The target is the Kinetochore protein Nuf2 N-terminal domain-containing protein from Rubroshorea leprosula.

Target sequence: MSKFEYPILSRADIIIILKQSQIAEVKEGDLKNPNPDFVADLYTRLLIHLDALHEYASLILSVESAKSVEKEYKGLKAKLSDGAVQDKSLEPKLVERQGKVEQLDKLRSQLEKERDLKFEESTKEFNNVKMEVESKRRNLEARQKKVEDVVAEVDAITSKMNMVKESGGVKVQELVGRCEEIDQQV

Starting minibinder: SKEELKKILKKILAILFGLKNDFIGQKNEEISSDSKDENKEIKIEILEDFIEMADIAIKMVEDKLKIL

Folding the sequences together gives this model.
């Protein structure tokens, strides 16, 4: 397998490729200020797309294994049809064929188990990260709530201070007026 | 075909590395910001989570490429 080199995709390139691949329609703003719900959905879509490819790959491997078994069976059948093999020499070849069939069936079973295991691991890891992102989102919401509560409390205190200030101002004006009245009586 | 499947997997891998690099850039911009935003540390943590998710998905794609 050749080594894959990863070109650095711009934000715009990512958006184009996601649409062309029919994975998601994404706007530049979605990536620039990513919302955790959006990112979780995007990764979910990528993983679903990846899981569909995984099932297809497993099918291809199973078909290749079946073709290999069929080829070996036809080879053995051709040797038997030649009739040049004595009865004693046929028994070792039959045992060998049975062994190869068992080996290929075991391989098929292993590939199916590996597919199932990787799917479970993929699902578990994705769900764990999704839960962690959700937890951090809720912490952000709780912080916003606390800020809103503090702002409301400050507003309430400010309003109360303004009422006291207005009352004090009226009281001062009343006192000044009374002082002016007293001064005029003399 | 196997070759078509490899092409699609490499395309998904390119997307994942692109997303990872974009989130790393955003994390670095947030770290370098002079902003005293109370949510700065949470934003960085969320971006780090996005990067970790990308790494997990990248590993999954690379593992699938190995079996092809």

All structures and binding outcomes here are computed predictions, with no measured affinities behind them.

## Round 1: F17→Y

Binder F17, in the first helix, packs against target Y6, and F17→Y adds a hydroxyl to its ring. Predicted binding is essentially unchanged, so the starting design stays. The tyrosine makes no consistent contact with the target, which suggests that the original ring contact contributes little.

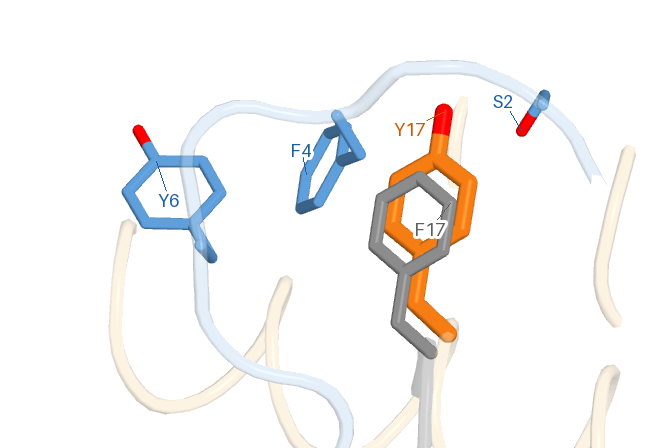
F17→Y near target S2, F4 and Y6, with the old side chain gray, the new one orange and target residues blue. These views use one predicted model apiece and draw its polar contacts as dashes; only those that persist from model to model count as bonds in the text.

## Round 2: E38→K

E38→K reverses a charge in the binder's loop, where the backbone of E38 hydrogen-bonds to target R143. The change is predicted to be neutral and is not kept. The binder shifts, K38 finds no lasting partner, and binder I42 and I46 lose their packing on target R143 and K136. Binder D49 also moves away from the like-charged target E132, so losses and relief may roughly cancel.

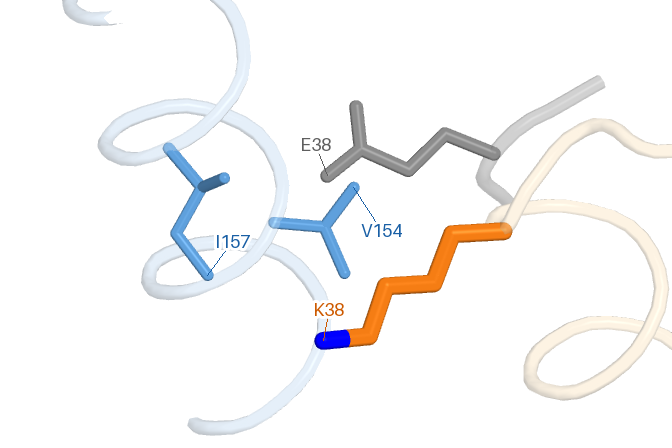
E38→K with target V154 and I157, the old binder laid onto the new pose.

## Round 3: K64→Q

In the binder's second helix, K64 packs against target L50 and H54 and hydrogen-bonds to the histidine. With K64→Q the modelled interaction gets stronger, and this becomes the best design so far.

Q64 keeps only the packing on H54. Elsewhere, binder K2 gains a salt bridge to target E64, and binder I12 and F23 settle against target L50 and Y43, although binder D49 and M60 lose some packing. A neutral amide may suit the edge of a hydrophobic patch better than a charge, or the benefit may come from these wider adjustments.

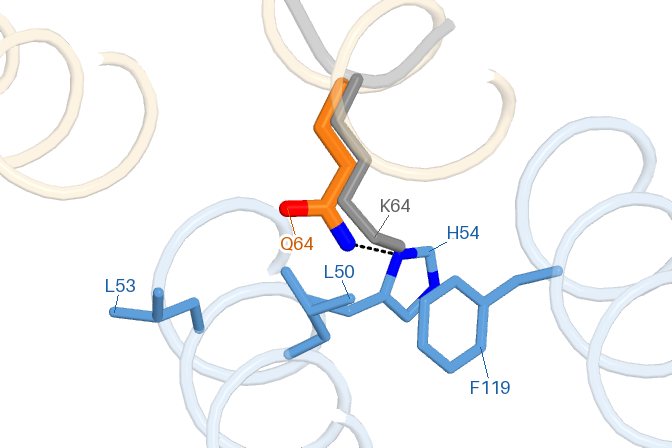
K64→Q beside target L50, L53, H54 and F119.

## Round 4: F17→Y

F17→Y returns, now in the Q64 design, where the binder's phenylalanine rests on target F4. Predicted binding is again about the same, and F17 stays. Once more the tyrosine has no stable contact, supporting the idea that this ring is peripheral.

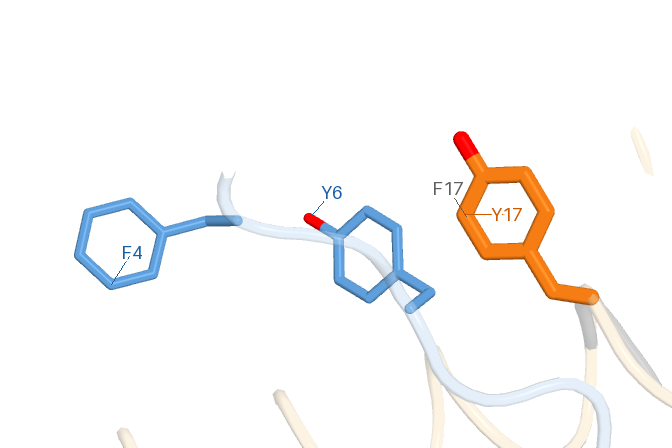
F17→Y near target F4 and Y6.

## Round 5: M60→Y

Binder M60 lies against target L47, F119 and S122, and M60→Y puts a rigid ring in place of its flexible chain. This is expected to hurt, so methionine is retained.

Y60 still touches F119 and S122, trades L47 for L50, and hydrogen-bonds to target H54. Binder K11 and L16 gain packing, but the K2 salt bridge, the F23 contact with target Y43 and a Q26 hydrogen bond disappear. The ring probably fits only by disturbing other parts of the interface, a cost that a new hydrogen bond need not repay.

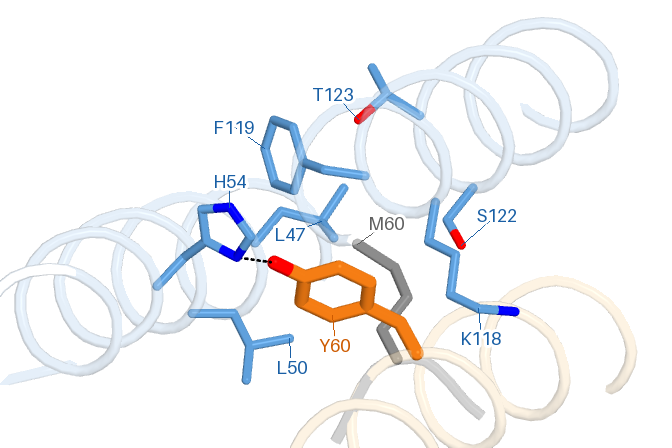
M60→Y among target L47, L50, H54, F119 and S122.

## Round 6: K10→Q

K10→Q removes a charge from the binder's first helix, where the lysine leans on target Y6. The modelled interaction holds about steady, and the change is dropped. Q10 leans on target F4 instead, so either long polar side chain seems adequate here.

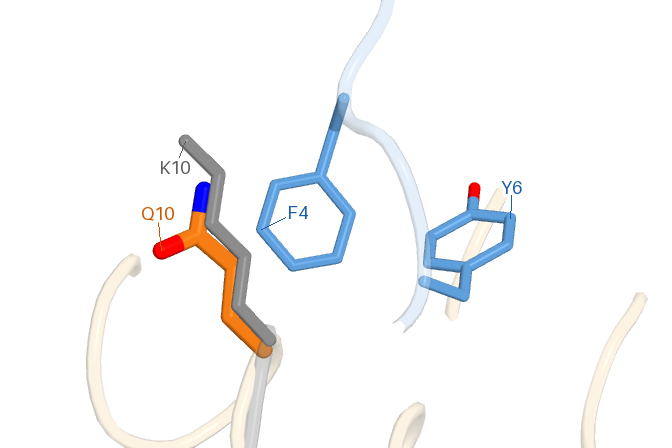
K10→Q next to target F4 and Y6.

## Round 7: I56→K

Binder I56 packs on target S122, E125 and F126. I56→K, which places a positive charge near that glutamate, is predicted to be deleterious and is discarded.

The lysine only grazes E125 and forms no salt bridge, while binder F23, Q26 and N39 lose contacts farther away. The branched hydrocarbon of isoleucine probably covers this surface in a way lysine cannot. A nearby opposite charge does not guarantee an ion pair.

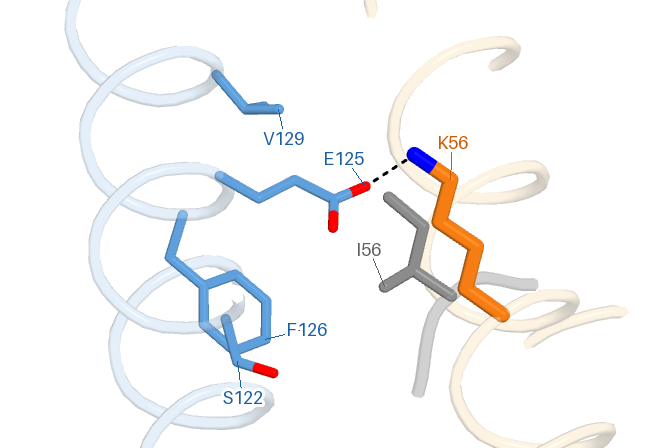
I56→K facing target S122, E125, F126 and V129.

## Round 8: K2→M

Near the binder's N-terminus, K2 forms a salt bridge with target E64. K2→M leaves predicted binding roughly unchanged, so the lysine remains. Methionine gives up the ion pair and packs on target I60 and L61, apparently an even exchange at a site offering both charged and hydrophobic partners.

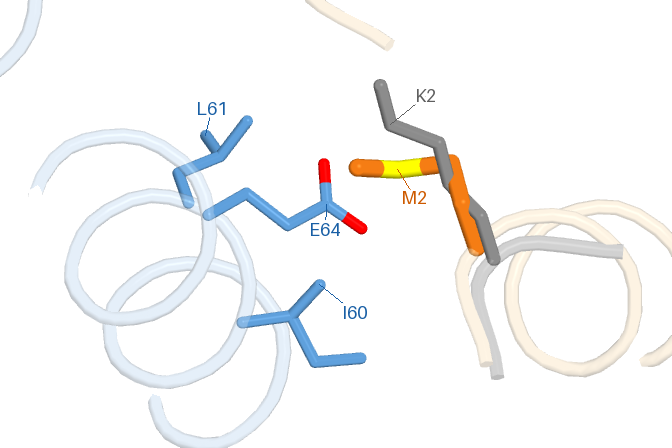
K2→M beside target I60, L61 and E64.

## Round 9: D49→T

Binder D49, in the second helix, packs on target V129 and V133 and pairs with K136, but also sits close to the negative E132. D49→T is expected neither to help nor to hurt, and is not adopted.

The binder shifts, leaving T49 just brushing target L140. Binder S1 loses a hydrogen bond, and F23 comes away from target V39 and Y43. Removing the repulsion from E132 may offset these losses and that of the salt bridge.

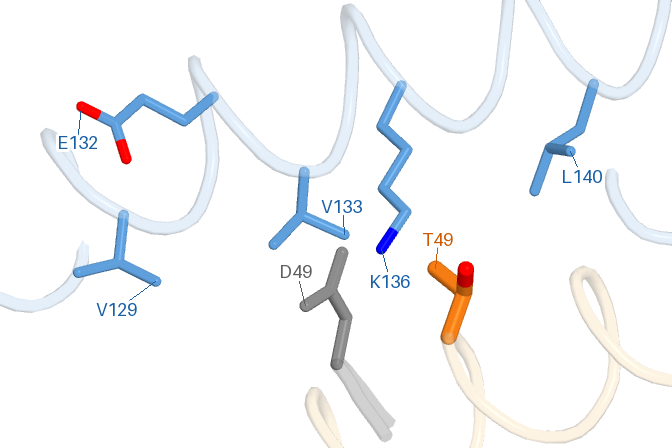
D49→T with target V129, E132, V133, K136 and L140.

## Round 10: I12→F/L68→R

Binder I12, in the first helix, packs on target L50, while the terminal L68 only skims target A57. With I12→F/L68→R, predicted binding is reduced, and neither change is carried forward.

F12 reaches target I23, L46, H49, L50 and L53, whereas R68 has no persistent contact. Binder K11 and M60 gain packing, but L5, L9 and F23 lose their contacts with target Y56, L53 and Y43, respectively. The larger ring may prop its neighbours away from the surface, although the effects of the two changes cannot be separated.

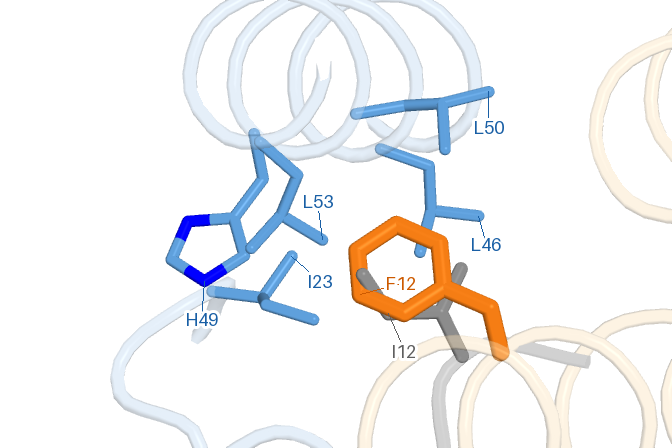
I12→F among target I23, L46, H49, L50 and L53.

## Round 11: Q26→R/I46→D

Binder Q26 hydrogen-bonds to the target backbone at L31 and N33, and binder I46 packs on target P36 and K136. The modelled interaction gets weaker with Q26→R/I46→D, so both original residues stay.

R26 bonds to the backbone of target K32 instead, and D46 makes only glancing contact with target P36 and L140. Binder N39 and E45 also lose packing. A short carboxylate is a plausible misfit against proline, and arginine may be too long for glutamine's bonding pattern. Either or both could be responsible.

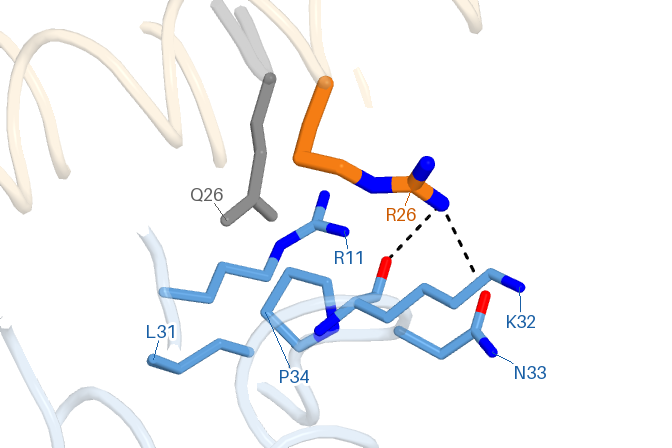
Q26→R near target R11, L31, K32, N33 and P34.

## Round 12: F50→W

From the second helix, binder F50 packs against target P34, P36, V39 and V133, and its backbone hydrogen-bonds to target Y43. F50→W is predicted to be beneficial and joins Q64 in the best design so far.

Tryptophan keeps all these partners, and the backbone of binder A54 gains a hydrogen bond to Y43, while binder F23, Q26 and N39 give up some contacts. The broader ring probably fills this hydrophobic site more completely, though the unchanged set of partners cannot establish that.

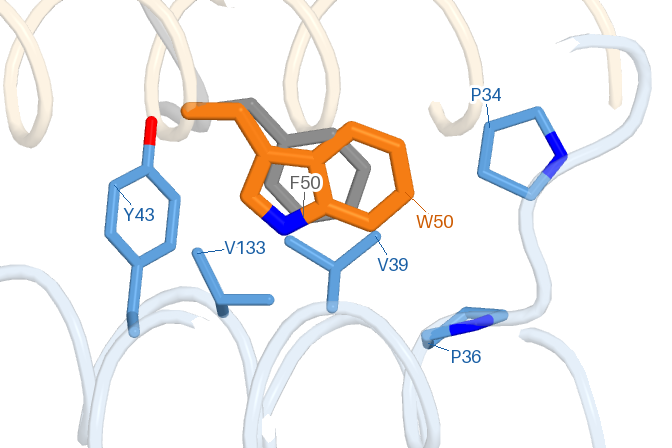
F50→W against target P34, P36, V39, Y43 and V133.

## Round 13: I67→L

Near the binder's C-terminus, I67 touches target L61 and R115. Moving the side-chain branch with I67→L has no clear effect on predicted binding, and isoleucine is kept. Leucine retains only the R115 contact, suggesting that exact shape matters little at this end.

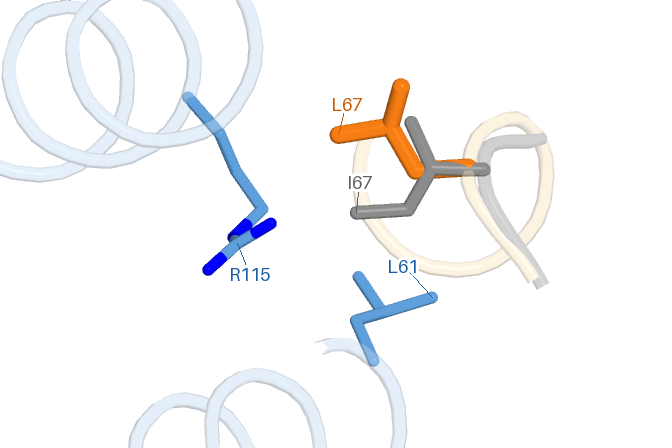
I67→L beside target L61 and R115.

## Round 14: F23→V

Binder F23, in the first helix, rests on target V39 and Y43, and F23→V trades its ring for a small branched group. Predicted binding is sharply reduced, so F23 stays.

Valine makes no sustained target contact, and the hydrogen bond from the binder's A54 backbone to Y43 is lost too. The likely problem is reach: valine is hydrophobic but too short, and may leave a gap beside binder W50, which also packs on V39.

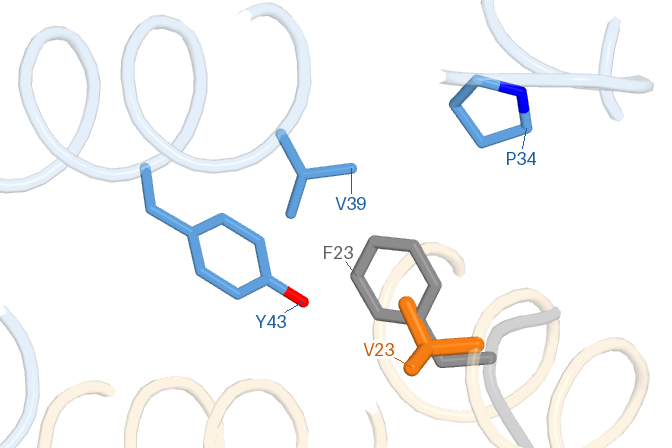
F23→V near target P34, V39 and Y43.

## Round 15: K2→R/A57→L

Binder K2 is paired with target E64, while binder A57, in the second helix, scarcely reaches target L50 and F126. K2→R/A57→L improves predicted binding, and both changes are kept.

R2 preserves the salt bridge, and L57 packs against target Y43, L50 and F126, although binder L13 and F17 lose contact with target Y6. Filling the space left by alanine is an attractive explanation, but neither change is tested alone, so the credit belongs to the pair.

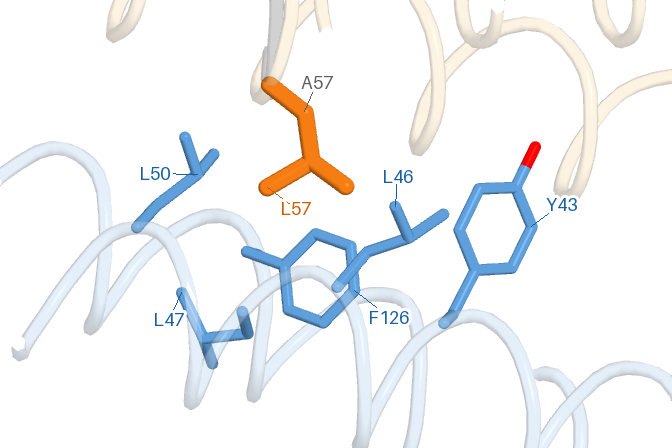
A57→L among target Y43, L46, L47, L50 and F126.

## The resulting design

The best design overall carries K2→R/F50→W/A57→L/K64→Q. Its modelled interaction is much stronger than that of the starting design, and its interface is predicted with confidence.

Final minibinder: SREELKKILKKILAILFGLKNDFIGQKNEEISSDSKDENKEIKIEILEDWIEMADILIKMVEDQLKIL

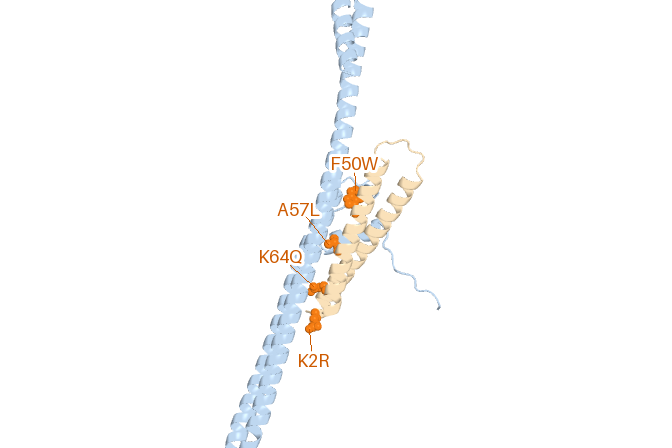
The final complex, with the target pale blue, the binder pale orange and side chains that differ from the start as orange spheres.

## What this target wants

The predictions favor well-fitted hydrophobic side chains around target V39, Y43, L50 and F126. The clearest preferences are for aromatic rings at binder positions 23 and 50: phenylalanine far outperforms valine at 23, and tryptophan is preferred to phenylalanine at 50. Isoleucine at 56 and flexible methionine at 60 suit the target surface around S122, and leucine at 57 is supported as part of a pair. Binder L5, I8, L9, I15 and L19 extend the modelled packing, though they remain untested.

Among the binder's polar positions, glutamine is favored over lysine at 64. Position 2 accepts a basic residue facing target E64 or a methionine, and positions 10, 17, 38, 49 and 67 tolerate the replacements tried.

The predictions argue against shrinking binder F23, putting lysine at 56 or fitting tyrosine into 60. I12→F/L68→R and Q26→R/I46→D are also disfavored, though only as pairs. Extra bulk appears useful where the target has room for it and the neighbouring packing largely survives.